Side-chain replacements in a nanobody against a DUF1653 protein

The target is a DUF1653 domain-containing protein from Microbacterium.

Target sequence: MSDPRFELRKATDSEWLVLDHKYTADDSRQTVACVYQVDAVEVDVVWMRDLPLANCYMSADDVLADVRRFYATPDRTTSPIAIPHRPPFATA

Starting nanobody, numbered sequentially along its chain: QVQLQESGGGLVQPGSSLRLSCAASGFTFSESLMHWVRQAPGKGPEWVSIIDPDSDYINYATSVKGRFSISRDNPSKTLYLQMNSLRPEDSAVYYCARLGSSRGSSNFLLRLGYRGQGTQVTVSS

A model of the two together, with the target as the first chain:
């Protein structure tokens, strides 16, 4: 069974939403990102959730894969090792 | 060519309501994701709300959820933002936006691609 938590939903010919189904559609936290096709090999990401991830990818599928990898990765904050975090965008 | 024109801003007291409008032309409005964003003086831009072409997907920044309501009228090519229970921290220039290609920009507002000139909302005690 696939992991249904995160969805890449195509909203228009050139735009996708990244949705977190931990939250319902009436919850502001469901919208993780908007993904926009820049050209054949580049998408830009506008993050609504404060994540330490890139703003630019080769495809919308890569954005979804990166989000899934981030949430599947063991939390390094349980280690006392200070690792510089990429500041995520504010959620406000 | 794409044109967006915001209106409806003004100076109001805290707790007041305002309705912003955005007149769109030069693209298929009824098939576009539309956004509201805002920028206060000396601060970075802040995403406010999104609405899809059929008004089936709507969402808001946490800071405005429950107070603001986005809507669209596709026949008239108009986007709206109803702003209730306004607070001083809502003071900003408000832009409607349709994203497009904006390669090389590091500025979030410029990465939106297409936006109007904005309408000023000022909430003062």
């Amino acid at each position: 069974m696939s992991d249904p938590r995160f969805e890449l939903r195509k909203a228009t010919d050139s735009e996708w939403l990244v949705l977190d189904h931990k939250y319902t559609a009436d919850d502001s936290r469901q919208t993780v990102a908007c993904v926009y096709q820049v050209d054949a090999v580049e998408v830009d990401v506008v993050w609504m959730r404060d994540l330490p991830l890139a703003n630019c990818y080769m495809s919308a599928d890569d954005v979804l894969a990166d989000v899934r990898r981030f949430y599947a990765t063991p939390d390094r904050t349980t280690s006392p090792i200070a690792i510089p975090h990429r500041p995520p965008f504010a959620t406000a | 060519q794409v044109q967006l024109q915001e209106s409806g801003g003004g100076l109001v007291q805290p707790g007041s309501s305002l309705r912003l409008s955005c007149a769109a032309s030069g693209f298929t409005f009824s098939e576009s994701l539309m956004h509201w964003v805002r920028q206060a003086p000396g601060k970075g831009p802040e995403w406010v709300s999104i609405i899809d072409p059929d008004s089936d997907y709507i969402n808001y920044a946490t800071s405005v959820k429950g107070r603001f309501s986005i809507s669209r009228d596709n026949p008239s090519k108009t986007l709206y933002l109803q702003m209730n229970s306004l607070r001083p921290e809502d003071s900003a220039v408000y832009y409607c936006a349709r994203l497009g290609s904006s390669r090389g920009s590091s500025n979030f507002l410029l990465r939106l691609g297409y936006r109007g000139q904005g309408t000023q909302v000022t909430v003062s005690s």

All structures and outcomes here are computed predictions, plausible but untested by experiment.

1. Ser101→Arg, in the binder's CDR3, raises predicted affinity far above that of the starting design. Serine only grazes target Val38, whereas arginine packs against it, probably using the long hydrocarbon stretch of its side chain. Elsewhere, binder Tyr57 gains a hydrogen bond to target Gln30, the backbone of binder Tyr60 bonds to target Ser28, and binder Leu99 meets target Val46. This design becomes the reference, on which the next is built and against which it is judged.

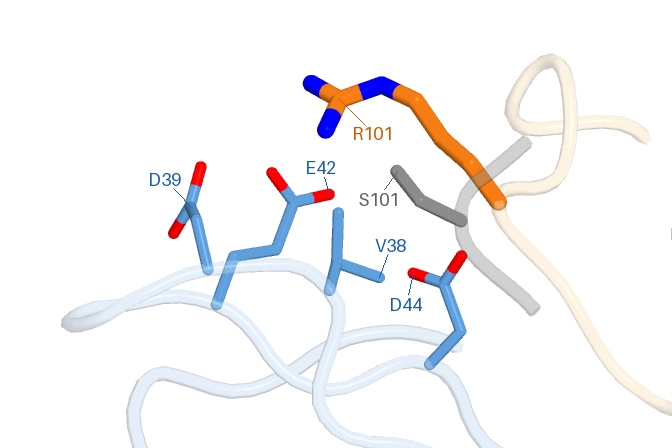
Ser101→Arg, with the old side chain in gray, the new one in orange, and target Val38, Asp39, Glu42 and Asp44 in blue. These views use one predicted model apiece and draw its polar contacts as dashes; some don't hold up in repeat predictions, and the text doesn't count them.

2. With Leu33→Lys/Gly100→Met, computed binding goes down sharply. In the reference, CDR1 Leu33 rests against target Ala11 and Glu15, while CDR3 Gly100 lightly brushes target Tyr36 and Asp44. The new design cannot be placed reliably on the target. A charge at a packing position or bulk in place of glycine could be responsible, but the pair does not separate them.

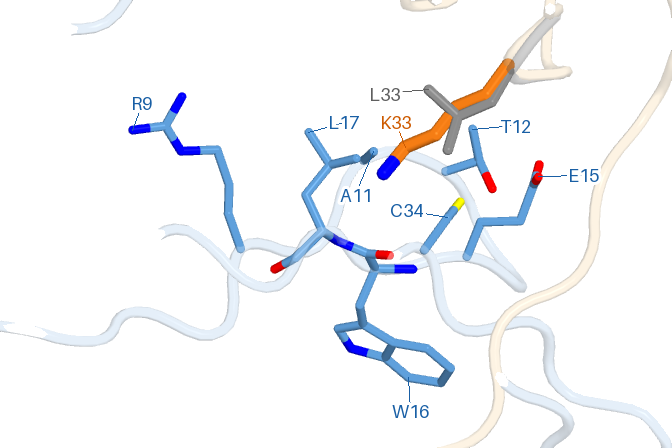
Leu33→Lys, overlaid on the reference pose, near target Ala11, Thr12, Glu15 and Leu17.

3. Glu31→His/Tyr57→Leu is predicted to be very harmful. Binder Glu31 lies near the similarly charged target Asp13. Tyr57, in CDR2, packs against target Leu17 and Leu19 and hydrogen-bonds to Gln30 and Thr31. No dependable complex emerges. Leucine lacks tyrosine's ring and hydroxyl, a loss that may outweigh any relief of repulsion at position 31.

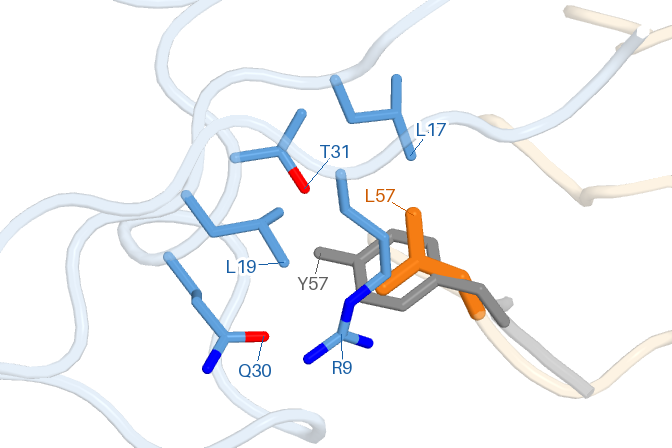
Tyr57→Leu beside target Leu17, Leu19, Gln30 and Thr31.

4. Predicted affinity is lower with Asn59→Ser. This CDR2 asparagine hydrogen-bonds to target Thr31 and the backbone of Asp27, while serine makes only glancing contact, presumably because it is too short. The backbone bonds from binder Tyr60 and Thr62 to target Ser28 also disappear.

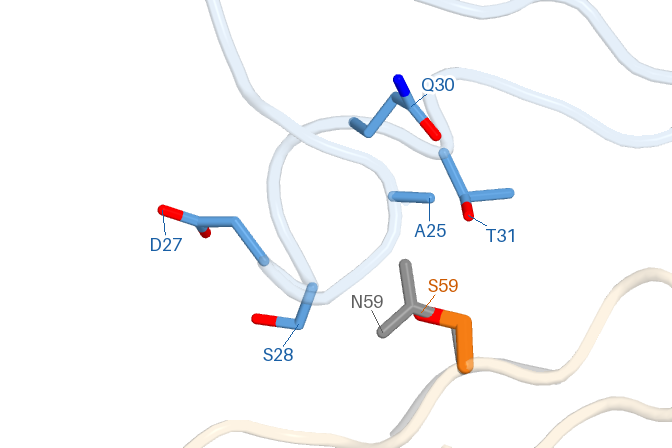
Asn59→Ser with target Ala25, Asp27, Ser28 and Thr31.

5. Pro53→Asn/Asn59→Pro sends computed binding far down. CDR2 loses the packing of Pro53 against target Thr12, the hydrogen bonds of Asn59 go, and binder Thr62 releases target Ser28. Proline at 59 has no hydrogen-bond donor to offer, although either replacement may contribute. New contacts, including binder Leu33 with target Leu17 and binder Tyr57 with target Ala25, do not compensate.

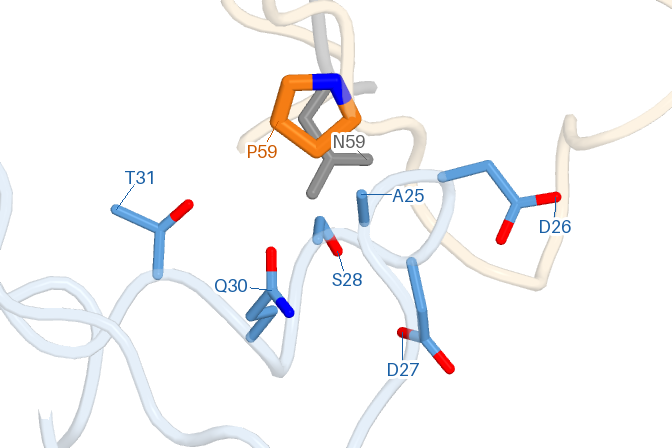
Asn59→Pro with target Ala25, Asp26, Asp27, Ser28 and Thr31.

6. For Arg111→His in CDR3, predicted affinity is much lower. Arginine hydrogen-bonds to the backbone of target Val45 and lies against Asn55; histidine settles against target Asp44 instead. Binder Tyr57, Tyr60 and Ser102 also lose their bonds to target Gln30, Ser28 and Asp44, respectively. The reach of arginine may help seat the whole interface.

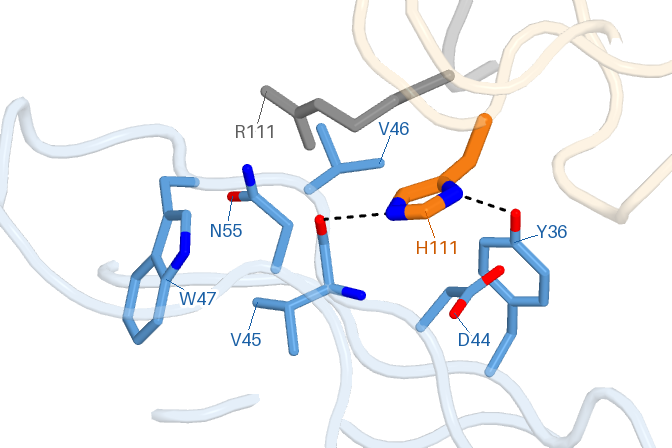
Arg111→His among target Asp44, Val45, Val46 and Asn55.

7. Gly100→Leu alone is predicted to be severely harmful. Glycine scarcely contacts target Tyr36 and Asp44, yet with leucine there is no reliable bound arrangement. The loop may lack room for a side chain or need glycine's backbone freedom. A residue can matter even when it contributes little direct contact.

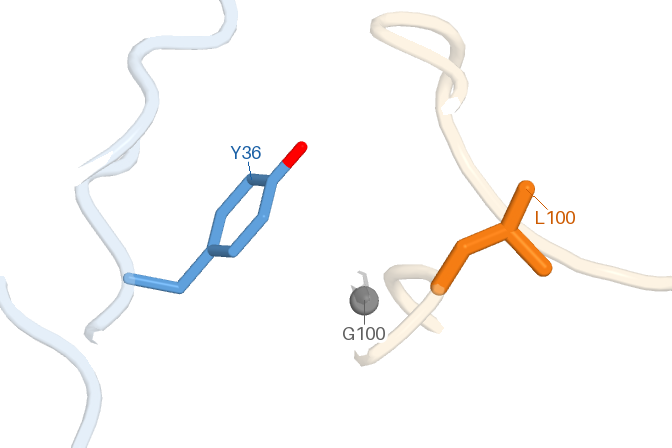
Gly100→Leu next to target Tyr36.

8. Computed binding drops steeply with Tyr57→Glu. The nanobody's placement becomes uncertain, so the new contacts cannot be read. A likely explanation is that a charged carboxylate is a poor substitute for the aromatic ring lying against target Leu17 and Leu19, even though it can accept hydrogen bonds.

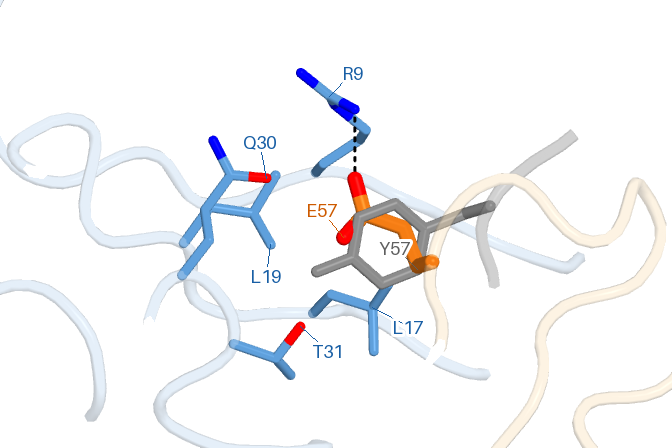
Tyr57→Glu beside target Leu17, Leu19, Gln30 and Thr31.

9. Tyr57→Asp/Asn59→Ile gives far lower predicted affinity. Both original binder residues hydrogen-bond to target Thr31, and without them no trustworthy complex is obtained. Aspartate would bring charge to the target's leucines, and isoleucine would bring hydrocarbon to a polar site. Either mismatch could explain the result.

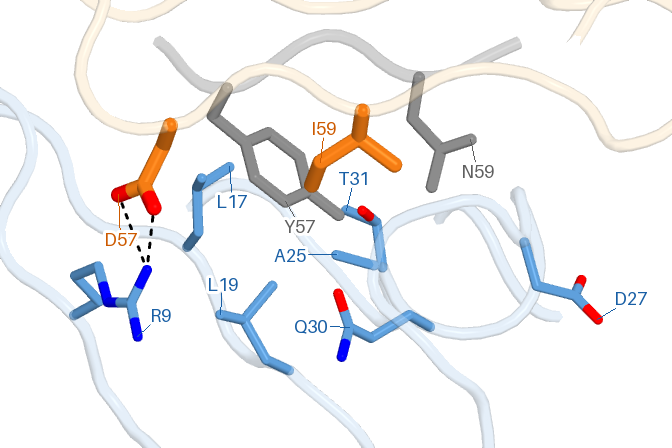
Tyr57→Asp/Asn59→Ile with target Leu17, Leu19, Asp27, Gln30 and Thr31.

10. With Leu33→Val, computed binding goes down. Leucine packs against target Ala11 and Glu15, and its backbone hydrogen-bonds to Glu15. Valine keeps only the Glu15 packing. Both side chains are hydrophobic, so the difference probably lies in length and shape.

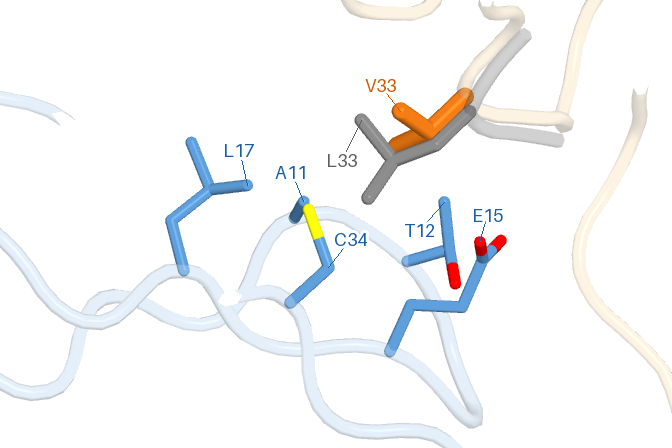
Leu33→Val near target Ala11, Glu15 and Leu17.

11. Ser102→Lys, in CDR3, is predicted to be harmful. Serine hydrogen-bonds to target Asp44 through both backbone and side chain. Lysine finds no lasting partner, and binder Tyr57 loses its bond to target Gln30. A positive charge might seem suited to an aspartate, but a small, well-positioned hydroxyl appears to serve better.

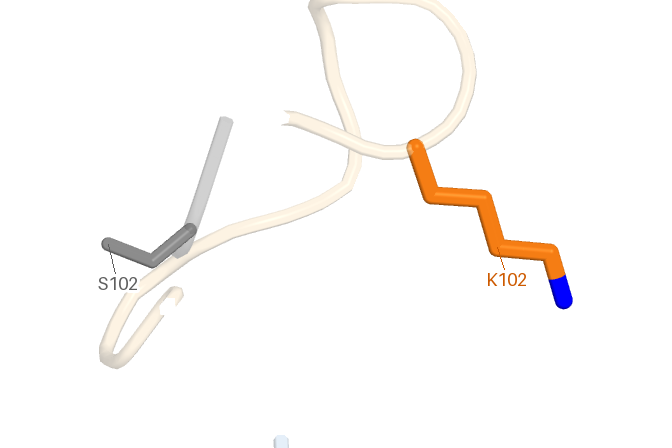
Ser102→Lys, with the reference binder overlaid on the new pose.

12. Predicted affinity is much lower after Tyr57→Trp/Phe108→Tyr. In the reference, binder Tyr57 covers target Leu17 and Leu19, and CDR3 Phe108 rests on target Val46. The new design has no well-defined position on the target. Tryptophan may be too large, or the added hydroxyl at 108 may be awkward beside valine; keeping both residues aromatic is not enough.

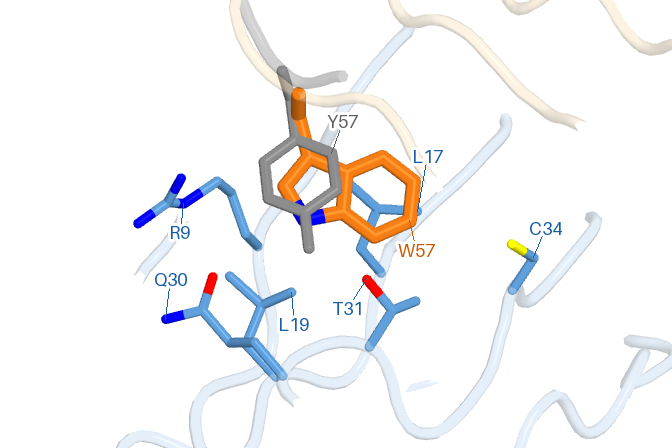
Tyr57→Trp with target Leu17, Leu19, Gln30, Thr31 and Cys34.

13. Glu31→Ser/Leu99→Ala takes computed binding a long way down. CDR3 Leu99 normally fits against target Cys34, Tyr36 and Val46, a hydrophobic patch that alanine would struggle to cover. That seems a likelier cause than removing a negative charge near target Asp13, but the replacements come together and the resulting structure is too uncertain to interpret.

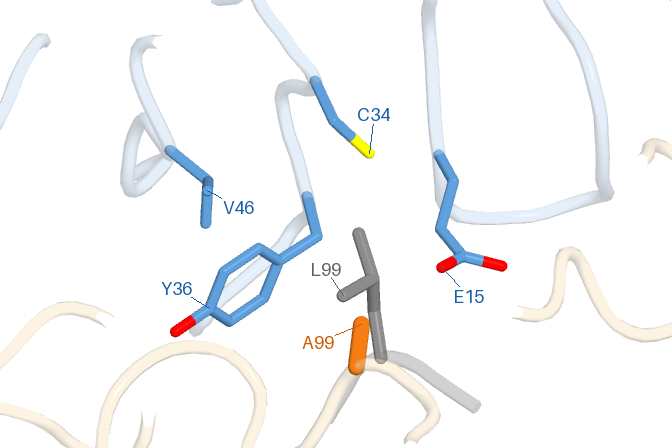
Leu99→Ala facing target Cys34, Tyr36 and Val46.

14. Ser32→Thr, in CDR1, is predicted to be helpful. Serine and threonine alike only skim target Thr12 and Glu15, so the contacts do not explain the gain. The reference now carries Thr32 along with Arg101.

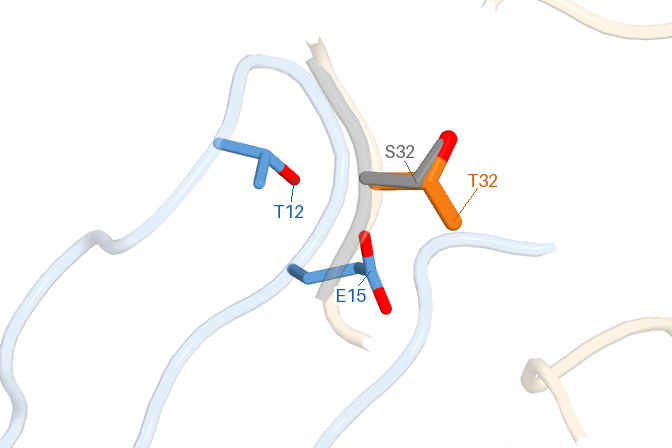
Ser32→Thr near target Thr12 and Glu15.

15. With Glu31→Asn/Leu112→Phe, computed binding goes up. Where glutamate held a like charge near target Asp13, neutral asparagine packs against it and hydrogen-bonds to its side chain and backbone. In CDR3, phenylalanine packs against target Val46, which leucine hardly reached. Binder Leu33 also gains contact with target Leu17, and binder Leu99 with target Val35. Neither replacement can be credited separately, and both enter the reference.

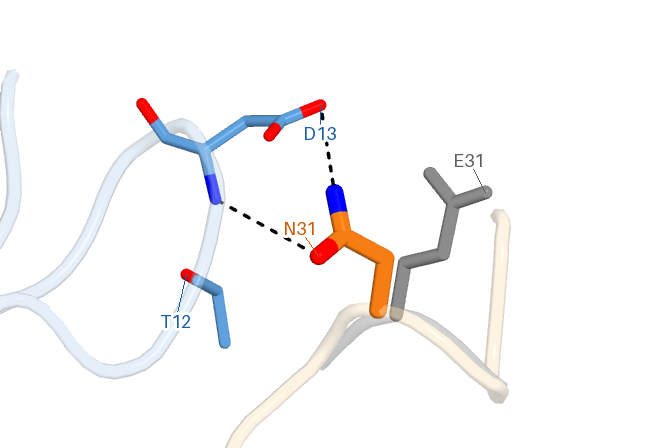
Glu31→Asn beside target Thr12 and Asp13.

16. Tyr57→Ser leaves predicted affinity far lower. Serine keeps none of tyrosine's contacts with target Leu17, Leu19, Gln30 and Thr31. Binder Lys65 also stops packing against target Asp26, although binder Asn59 gains packing with target Ser28. A hydroxyl seems of little use here without the ring that carries it to the target.

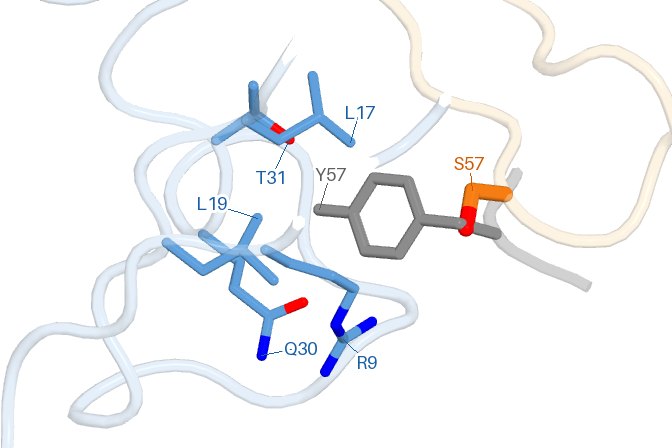
Tyr57→Ser beside target Leu17, Leu19, Gln30 and Thr31.

17. Gly100→Tyr/Ser105→Leu is predicted to be strongly harmful. Despite its size, tyrosine only grazes target Tyr36, and leucine loses serine's faint contact with target Asn55. The nanobody shifts: its Pro45 and Arg111 gain packing with target Phe89 and Val46, respectively, while its Leu99 leaves target Val35 and its Arg103 backbone releases target Asp44. This fits a need for glycine at 100, though position 105 may contribute.

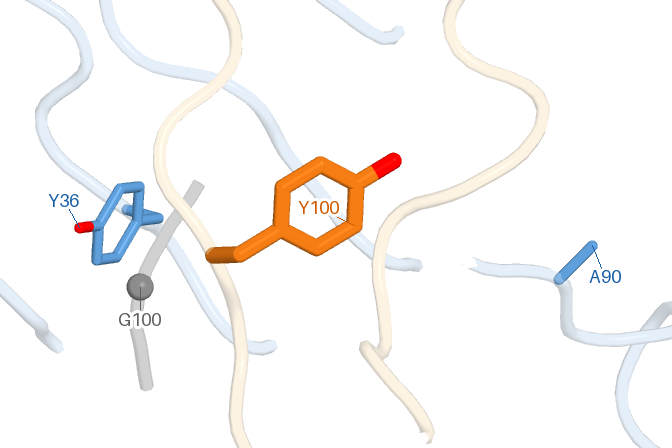
Gly100→Tyr with target Tyr36 and Ala90.

18. Computed binding falls greatly with Leu33→Tyr/Tyr57→Val. In the reference, both binder residues pack against target Leu17; after the change, no convincing bound structure is found. Tyrosine might crowd position 33, and valine at 57 offers neither ring nor hydroxyl, but their shares of the loss are unknown.

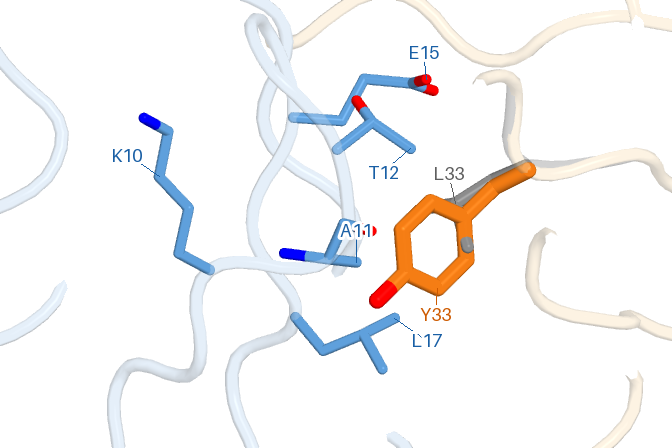
Leu33→Tyr, overlaid on the reference pose, near target Ala11, Glu15 and Leu17.

19. Thr32→Leu is predicted to be harmless, with computed binding about unchanged. Leucine, like threonine, stays at the fringe of target Thr12 and Glu15, and it also brushes Ser14. Binder Phe112 gains packing with target Met48 while binder Asn31 loses its contacts with target Asp13, changes that may offset each other. The reference keeps Thr32.

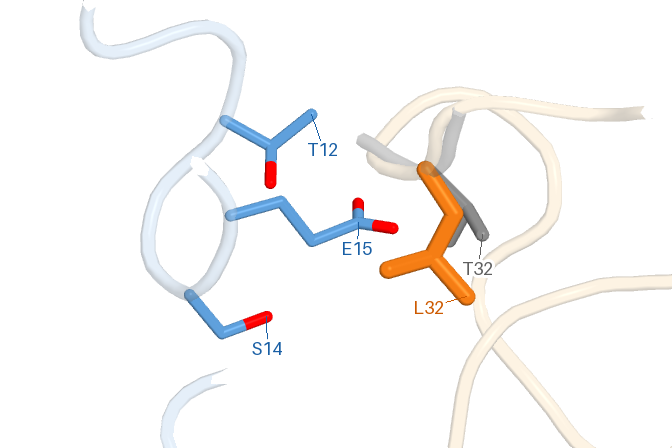
Thr32→Leu near target Thr12, Ser14 and Glu15.

The best design overall is design 15, which carries Glu31→Asn/Ser32→Thr/Ser101→Arg/Leu112→Phe. Its predicted affinity is far higher than that of the start, and its interface is modelled with confidence.

Final sequence: QVQLQESGGGLVQPGSSLRLSCAASGFTFSNTLMHWVRQAPGKGPEWVSIIDPDSDYINYATSVKGRFSISRDNPSKTLYLQMNSLRPEDSAVYYCARLGRSRGSSNFLLRFGYRGQGTQVTVSS

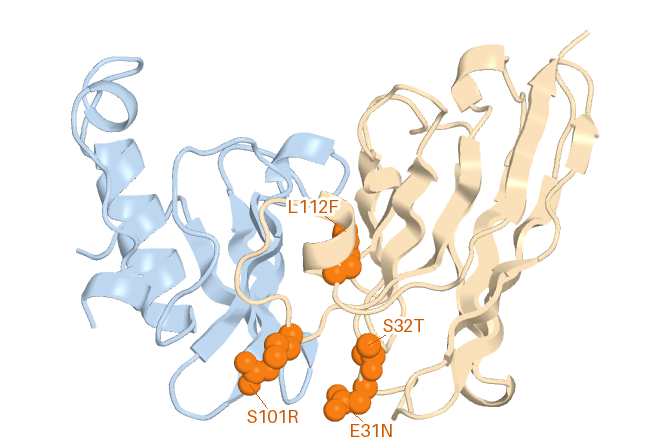
The whole final complex, with the target in pale blue, the binder in pale orange and the side chains that differ from the start as orange spheres.

The predictions favor a binder whose CDR3 covers the hydrophobic residues on the target's strands. Binder Leu99 lies against target Cys34, Val35, Tyr36 and Val46, with binder Phe108 and Phe112 also gathered around that last valine. Arginine is preferred to serine at 101, where it reaches target Val38, and to histidine at 111, beside target Asn55. Small residues have their place too: glycine at 100, and serine at 102 for hydrogen bonding to target Asp44.

In CDR2, the predictions favor Tyr57, which combines packing against target Leu17 and Leu19 with hydrogen bonds to Gln30 and Thr31, and Asn59, whose amide reaches target Asp27 and Thr31. In CDR1 they favor the length of leucine at 33. Neutral Asn31 appears to suit target Asp13, though its benefit is seen only together with Phe112, and position 32 accepts threonine or leucine about equally.

To preserve predicted affinity, avoid shrinking or charging binder Tyr57, adding bulk at Gly100, shortening Leu33, Asn59 or Arg111, and trading the hydroxyl of Ser102 for a long, charged lysine.